# Shaping a helical minibinder against a cyanobacterial PAS domain

The target, from a PAS domain S-box protein of Nostocales, had the sequence: MTHYIDEILNTAPCGFLSFTDDGTIVMVNATLLELLGQELDELWGKKIELILPIASRIFYQTHFFPLLKMHGKAEEIYFSLKSKQGNHIPVLVNGMRREKAGSFINECIFIPIHQRIQYEDEILKAKKVAEAATIAQKQADKALYCAKEQGRNQSVIFSY

The starting design, an 83-residue minibinder, had the sequence: MKKKKDEEEEEEEEEEEEEEEEKVFKKIRKRRRRLYSKLSSPSDFSKIFKKLFKKVKKILKEYGDKAEKYMMKYNYERIKRLL

Modelled complex:
């Protein structure tokens, strides 16, 4: 069986694979192979779950594949891929389900996003710190209000 | 310490018989099967889809790495718009 792939697609600046509805990989470009540290014969004909860590594998089965099947596409979905060495590689995925010669094929492109995830993580941290500060301010205001209301009784318990 | 060691060996034996990843995966597959078995209309699909996402997110809080947790949060917002 030949594993032909167009040379432009094979060396495109994003990872590419296609798979059948039962999850069998039937096309993989060189960019994705290099990203994963894999050889073509190690992925072609294997299940797509092979390159997914457990969290992404669960999400694939419960949400990503059902979304492809029901809506025909899934755009800007964040995944982790697992390299041959076991490293998790965060990627942005665009998937499209297409009919081809009377059957369906699922095609995905993968864009590594390590730098983008790092920035979003720092933004989320700052947001959590701000939320915690807001909660602490509200709790302090509530305790101050309770102390003001019960200053005449002299038994105020500061609460969080 | 011989009694505590024997108990830990038995507990570790059970864990070795089941990989942590396989335990999490089995639990999710069971919940997925239960929820989707009740599918009877397109509106049920959207409801089940969102309910299952909340369950997966909760489990990944305990087992997923930090990047995977953030990716699941952003995925929820992206998919929510599609449904």
């Amino acid at each position: 069986m030949t594993h032909y792939i167009d040379e432009i697609l094979n060396t495109a600046p994003c990872g590419f694979l296609s798979f059948t509805d039962d999850g069998t990989i039937v096309m993989v470009n060189a960019t994705l192979l290099e990203l994963l540290g894999q050889e073509l014969d190690e992925l072609w004909g294997k299940k797509i779950e092979l390159i997914l860590p457990i969290a992404s594998r669960i999400f694939y089965q419960t949400h990503f594949f059902p979304l492809l099947k029901m809506h025909g596409k899934a755009e800007e979905i964040y995944f982790s891929l697992k390299s041959k060495q076991g490293n998790h590689i965060p990627v942005l995925v665009n998937g499209m389900r297409r009919e081809k010669a009377g059957s369906f094929i699922n095609e995905c492109i993968f864009i590594p996003i390590h730098q983008r995830i790092q920035y979003e993580d720092e933004i989320l941290k700052a947001k959590k710190v701000a939320e915690a500060a807001t909660i602490a301010q509200k709790q302090a205001d509530k305790a101050l209000y309770c102390a003001k209301e019960q200053g005449r009784n002299q038994s105020v318990i500061f609460s969080y | 310490m011989k009694k505590k060691k024997d108990e830990e060996e038995e507990e570790e034996e059970e864990e070795e018989e089941e990989e942590e990843e396989e335990k999490v995966f089995k639990k999710i597959r069971k919940r997925r099967r239960r929820l989707y078995s009740k599918l009877s209309s397109p509106s049920d699909f959207s409801k089940i889809f969102k309910k299952l996402f909340k369950k997966v997110k909760k489990i990944l809080k305990e087992y997923g790495d930090k990047a995977e947790k953030y990716m699941m949060k952003y995925n929820y917002e992206r998919i929510k718009r599609l449904l």

All structures and binding effects described here were computed, not measured, and may be mistaken.

## The site

The binder's three helices lay over a helical stretch of the target, from I54 to H71, and an adjoining strand, from E76 to S80. Helix 1 met target I54, R57, I58, Q61 and T62. Helix 2 covered target A55, I58, F59, T62, H63, P66 and M70, mostly with nonpolar side chains. Helix 3 reached from target F59 and L67 across to the strand, where binder N75 hydrogen-bonded to the backbone of target Y78 and binder R78 formed a salt bridge with target E76.

Each variant carried one mutation in the binder and was compared with the best design so far, initially the starting design.

## Helix 2 and the margins of helix 3

D65P, in the loop between helices 2 and 3, was predicted to weaken binding. The aspartate had hydrogen-bonded to target H88, whereas the proline variant could not be placed reliably on the target. Proline cannot make that side-chain bond and also restricts the backbone, so either lost contact or a strained loop might have been responsible. D65 was retained.

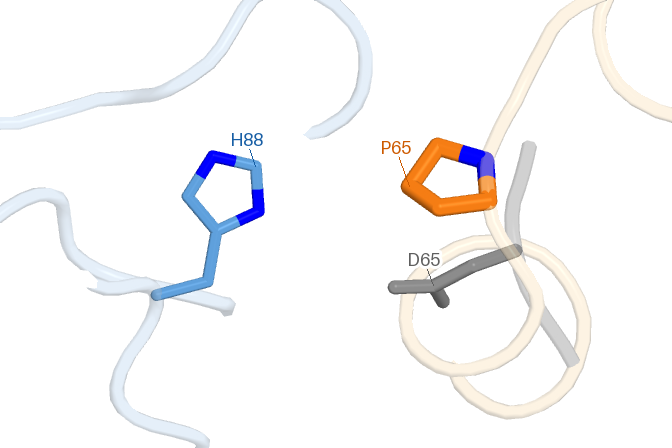
D65P beside target H88, with the old side chain in gray, the new one in orange and the target residue in blue. Each close-up shows one of several predicted models, with close polar atoms joined by dashes; the description keeps to bonds found in a majority of the models.

F53L underperformed the starting design in silico. From helix 2, binder F53 had packed against target F59 and H63, while its backbone hydrogen-bonded to H63. With leucine, the binding pose became uncertain. Leucine is also hydrophobic, but it is smaller and has no flat face, which suggested that these two target rings were better matched by an aromatic partner. The phenylalanine stayed.

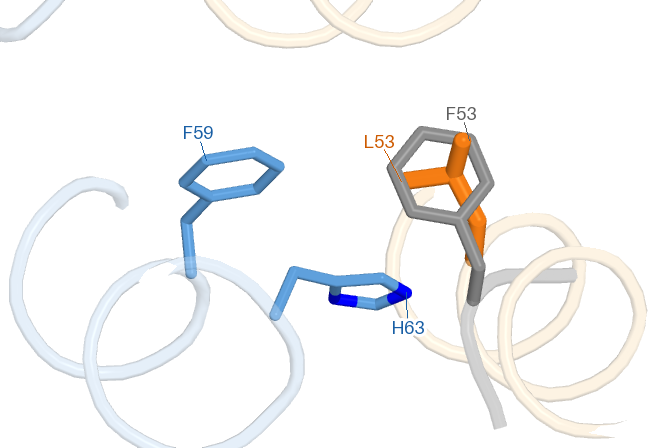
Binder mutation F53L with target F59 and H63.

Y70N, in helix 3, scored about level with the starting design and was not adopted. Tyrosine and asparagine both merely grazed target D121, and the variant added a hydrogen bond between binder E68 and target H88. In this background the ring apparently contributed little that a small polar group could not replace.

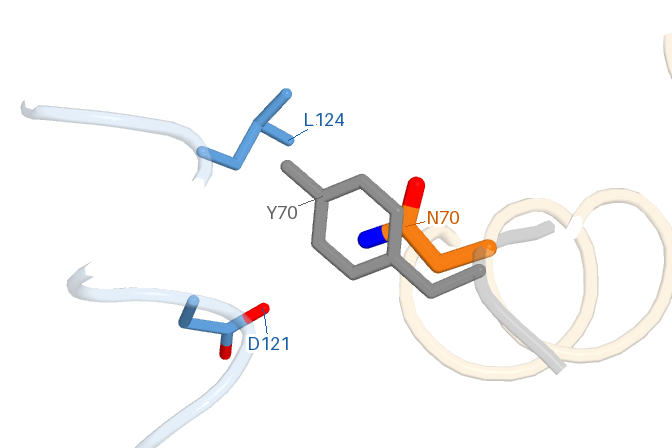
Binder mutation Y70N with target D121 and L124.

For K73N, one turn further along, predicted binding was essentially unchanged. Neither side chain kept a consistent contact with the target, which probably explained why the positive charge was dispensable. Neighboring binder Y74 gained a hydrogen bond to the backbone of target E76 without evident benefit, and the lysine was kept.

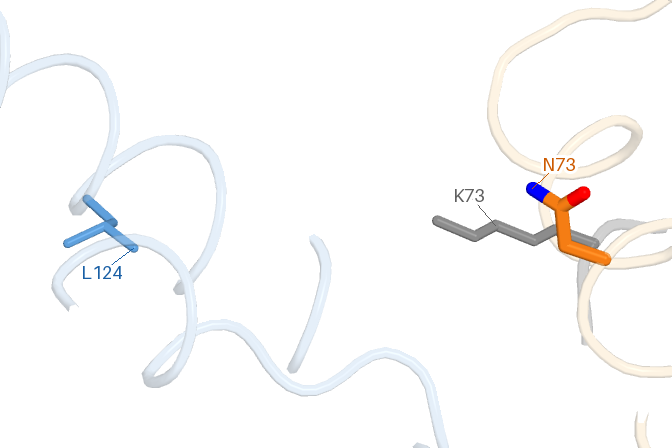
Binder mutation K73N with target L124.

L52E gave a predicted loss. The leucine, in helix 2, had rested on target T62 and H63, and no dependable model of the complex emerged with glutamate. Although both target residues are polar, they also offer surfaces for nonpolar packing. A carboxylate in that space would probably have to shed water with little compensation. L52 remained.

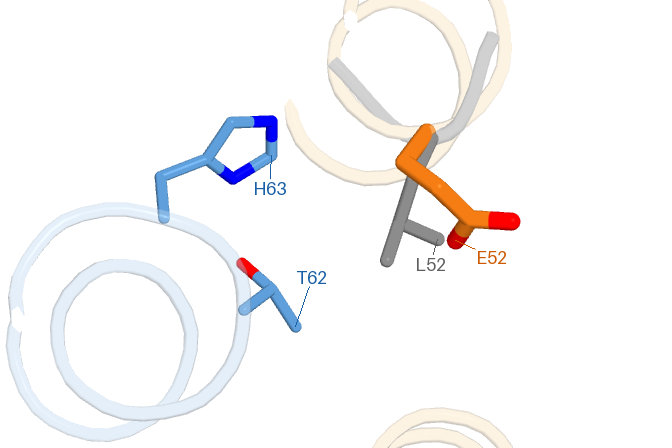
Binder mutation L52E with target T62 and H63.

V56F was expected to leave affinity much as it was. Valine had packed against target I58 and T62. The larger ring kept I58, left T62 and reached target A55 and F59, while binder L60 lost its own contact with A55. The mutation thus seemed to redistribute the packing without improving it, and it was set aside.

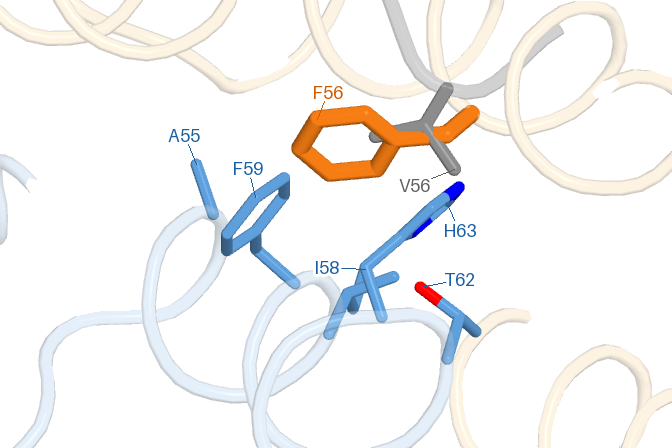
Binder mutation V56F with target A55, I58, F59, T62 and H63.

F45Q, near the start of helix 2, performed comparably to the starting design in silico. Phenylalanine had covered target P66 and M70; glutamine kept M70 and hydrogen-bonded to target H71. Around it, binder F49 took up P66, binder Y36 reached M70 and binder I79 met target H63, although binder N75 lost target I77. This edge of the site appeared to tolerate a polar residue because neighbors could share the packing. With no net advantage, F45 was left in place.

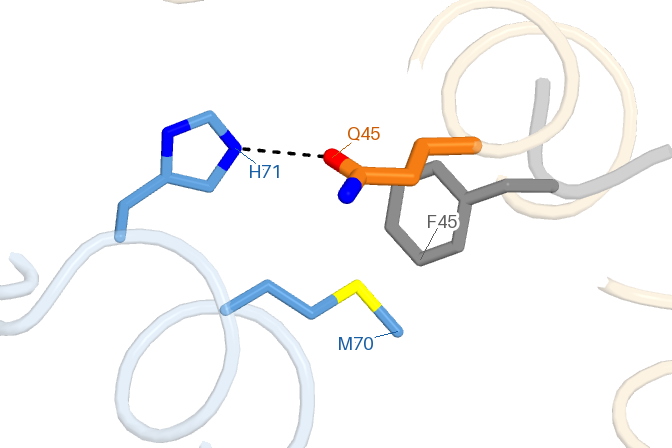
Binder mutation F45Q with target M70 and H71, the old binder superimposed on the new pose.

L83F, at the C terminus, produced neither a predicted gain nor a loss. Leucine had packed against target H71, whereas phenylalanine only brushed H71 and L67. The added bulk evidently found no snug place at the end of the chain, and the starting design remained the best design so far.

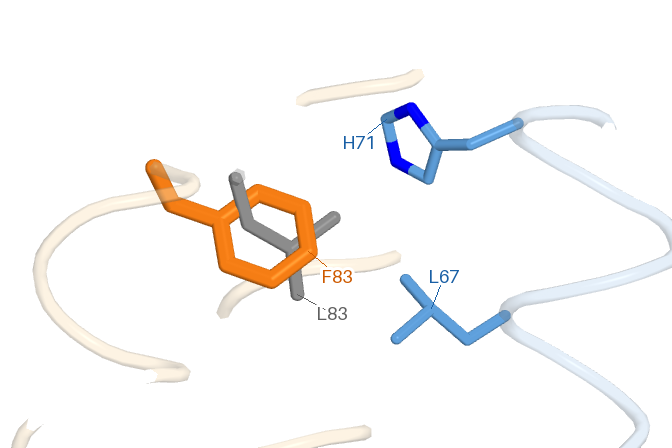
Binder mutation L83F with target L67 and H71.

## Helix 1 at target Q61 and the inner face of helix 3

R29A, in helix 1, scored much the same as the starting design. Both arginine and alanine made only marginal contact with target Q61, so the long, charged side chain seemed to offer little to the interface. The alanine was not carried forward.

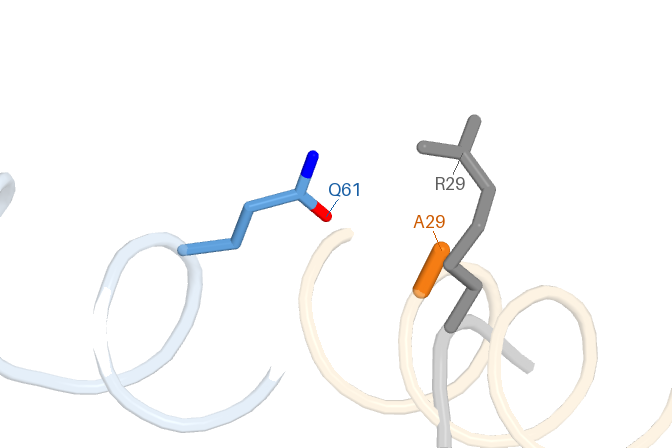
Binder mutation R29A with target Q61.

E68A was predicted to strengthen binding and became the best design so far. The glutamate, in helix 3, had lain against target A55 and S80, while alanine scarcely reached A55. The larger changes occurred nearby: binder M71 left target F79 for A55 and F59, and binder Y70 settled against target Y78. Binder D65 lost its hydrogen bond to target H88, and binder N75 lost target I77. Removing a long, charged side chain plausibly let helix 3 seat its methionine against nonpolar surface, an exchange that seemed to outweigh the lost contacts.

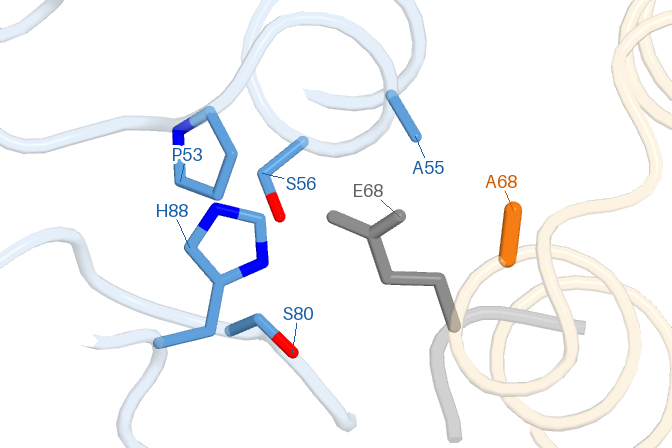
Binder mutation E68A with target P53, A55, S56, S80 and H88.

R29N, made on the E68A design, was expected to enhance affinity and was carried forward as well. Like the arginine before it, asparagine only skimmed target Q61 in this model. Binder R32 lost a hydrogen bond to the backbone of Q61, and the salt bridge between binder R78 and target E76, absent from the E68A model, returned. These contacts did not clearly explain the gain. A short amide is a reasonable partner for glutamine, and it may have offered something that alanine could not, though the two were tested in different backgrounds.

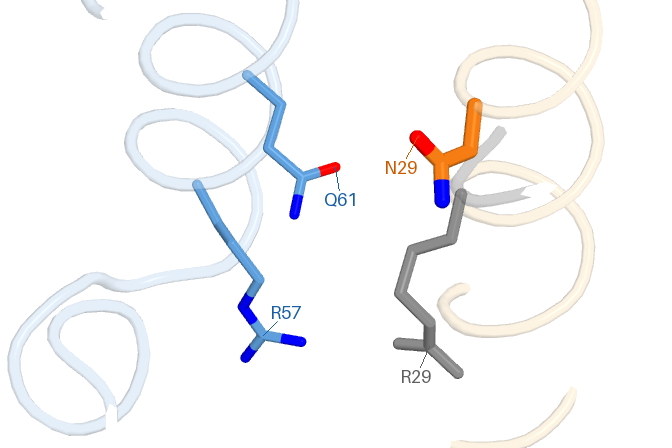
Binder mutation R29N with target R57 and Q61.

M71R scored far below R29N/E68A and was rejected. The methionine had fitted among target A55, S56, F59 and Y78, and arginine retained only Y78. Binder F49, F53 and Y70 also lost target L67, F59 and Y78, respectively, although binder I79 picked up target L67 and I77. A flexible, uncharged side chain suits such a largely nonpolar recess. The guanidinium group probably could not be buried there, and the disturbance spread to helix 2.

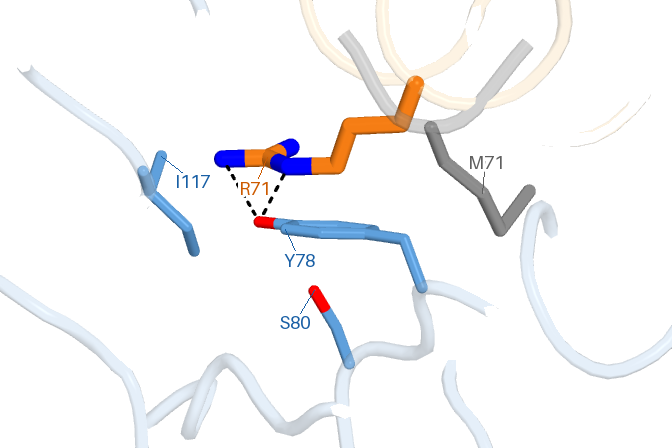
Binder mutation M71R with target Y78, S80 and I117, the old binder superimposed on the new pose.

R78K yielded a predicted gain, making R29N/E68A/R78K the best design so far. Arginine had packed against target E76, formed a salt bridge with it and hydrogen-bonded to the backbone of target E75. Lysine preserved both interactions with E76 and gave up the backbone bond, which was therefore apparently dispensable. Its smaller charged group may have fitted the strand more easily, but the contacts alone did not account for the improvement.

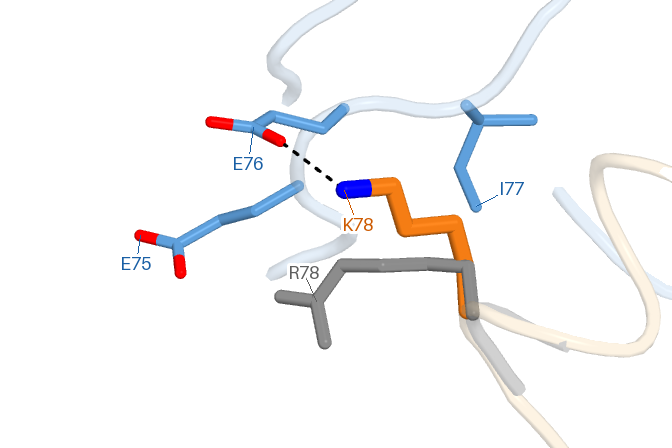
Binder mutation R78K with target E75, E76 and I77.

M71R, now in the design containing K78, was predicted to weaken binding severely. Arginine touched target Y78 and I117 but abandoned A55, S56 and F59. Binder F49 and F53 again lost target L67 and F59, and binder F25 lost target I54. New packing by binder N75 and I79 on target I77, and by I79 on L67, evidently did not compensate. The repeated result supported the inference that this recess disfavored a charged side chain, and M71 stayed.

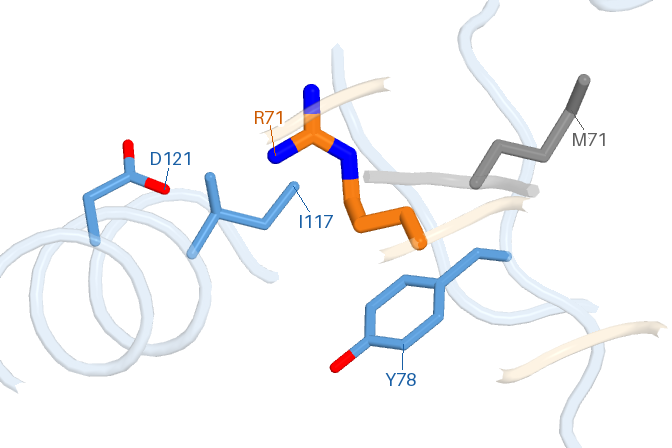
Binder mutation M71R with target Y78, I117 and D121, the old binder superimposed on the new pose.

A68E, which restored the original glutamate, greatly underperformed the best design so far in silico. Where alanine had hardly touched target A55, glutamate packed against it and hydrogen-bonded to target H88. However, binder M71 lost A55 and reached target P90, binder Y70 left target Y78, and binder F49 left target L67, which binder I79 now touched. This reversed several of the changes seen with E68A, suggesting that room for the methionine mattered more than direct contacts from position 68. The alanine was kept.

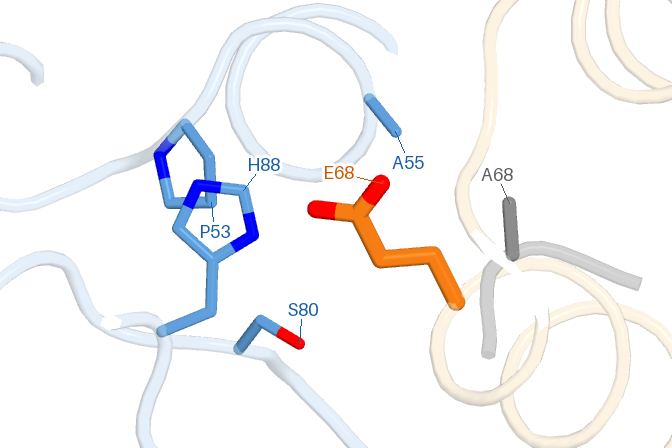
Binder mutation A68E with target P53, A55, S80 and H88, the old binder superimposed on the new pose.

## Around target T62 and the binder's C terminus

V56F, introduced into R29N/E68A/R78K, brought a large predicted loss and was discarded. As before, the ring kept target I58 and exchanged T62 for A55 and F59. This time binder M72 lost target F59, binder Y74 lost target L92, and binder I79 moved onto F59. The mutation had been neutral in the starting design, before binder M71 came to rest on A55 and F59. With helix 3 now using that surface, the ring may have crowded it.

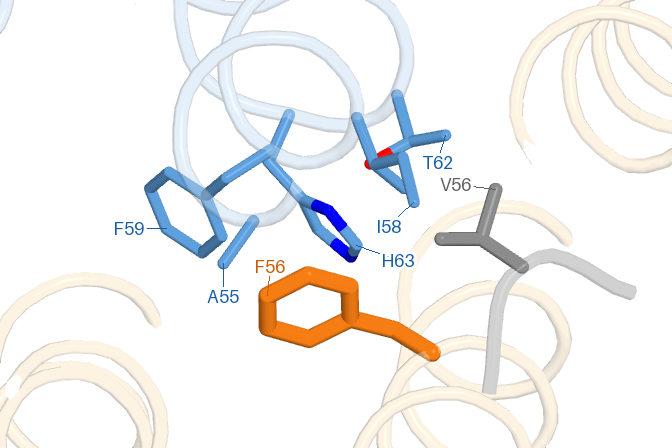
Binder mutation V56F with target A55, I58, F59, T62 and H63.

L83I was expected to reduce affinity, so the leucine remained. In this background neither residue held a persistent contact with the target, and the interface offered no direct explanation. Isoleucine branches close to the backbone and might have disturbed the end of helix 3 in a way that leucine and phenylalanine did not, but this was conjecture.

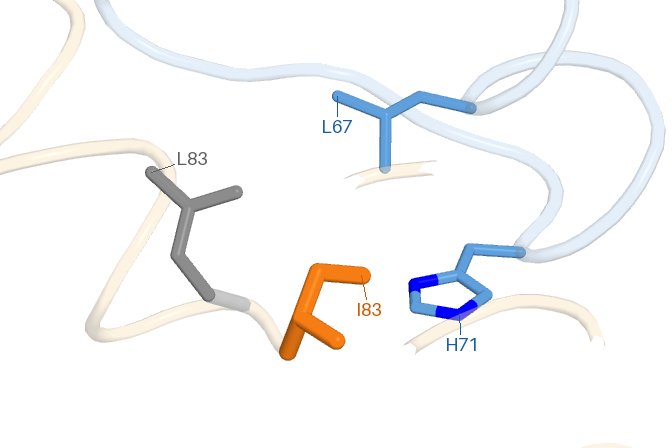
Binder mutation L83I with target L67 and H71, the old binder superimposed on the new pose.

Y36F scored far below the best design so far and was not retained. In that design, the helix 1 tyrosine hydrogen-bonded to the backbone of target T62 and packed against target P66. Phenylalanine made no lasting contact at all. Binder L39 also lost target M70 and binder F45 lost P66, while binder F49, L52 and R32 gained contacts with target P66, H63 and Q61, respectively. Since the mutation removed only a hydroxyl group, its hydrogen bond probably anchored the ring and the surrounding part of the binder.

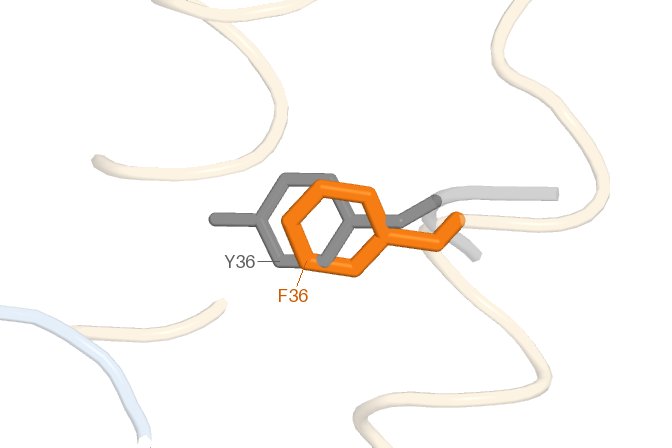
Binder mutation Y36F, the old binder superimposed on the new pose, with no target residue near enough to be drawn.

## The complete interface

The best design overall was R29N/E68A/R78K, with the sequence: MKKKKDEEEEEEEEEEEEEEEEKVFKKINKRRRRLYSKLSSPSDFSKIFKKLFKKVKKILKEYGDKAAKYMMKYNYEKIKRLL

It scored far above the starting design, and its interface was predicted with confidence. In this model, binder N29 formed a hydrogen bond with target Q61, a contact that had not been evident when the mutation was introduced.

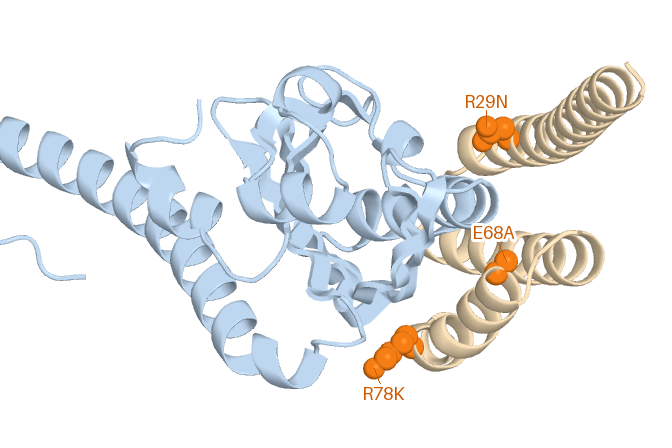
The final complex, with the target in pale blue, the binder in pale orange and the side chains that differ from the starting design as orange spheres.

The predictions favored a nonpolar core over target A55, I58, F59, T62 and H63. On the binder, this meant an aromatic residue at 53, leucine at 52, a compact valine at 56 and methionine at 71, with a small alanine at 68 apparently making room for it. Binder F25, I28, F49, L60, M72, Y74 and L82 completed the modelled packing but were not tested by mutation.

Around that core, the models favored a few well-placed polar groups: the hydroxyl of binder Y36 at the backbone of target T62, asparagine at binder position 29 near target Q61, and lysine at binder position 78 opposite target E76. Binder N75, also untested, bonded to the backbone of target Y78. Binder positions 45, 70 and 73 tolerated neutral polar residues, at least in the starting design.

The predictions argued against glutamate at binder positions 52 and 68, arginine at 71, leucine at 53, proline at 65, isoleucine at 83 and loss of the hydroxyl at 36. They also disfavored a bulky ring at 56 once helix 3 was seated against target A55 and F59, so an added contact appeared worthwhile only if it left the neighboring packing intact.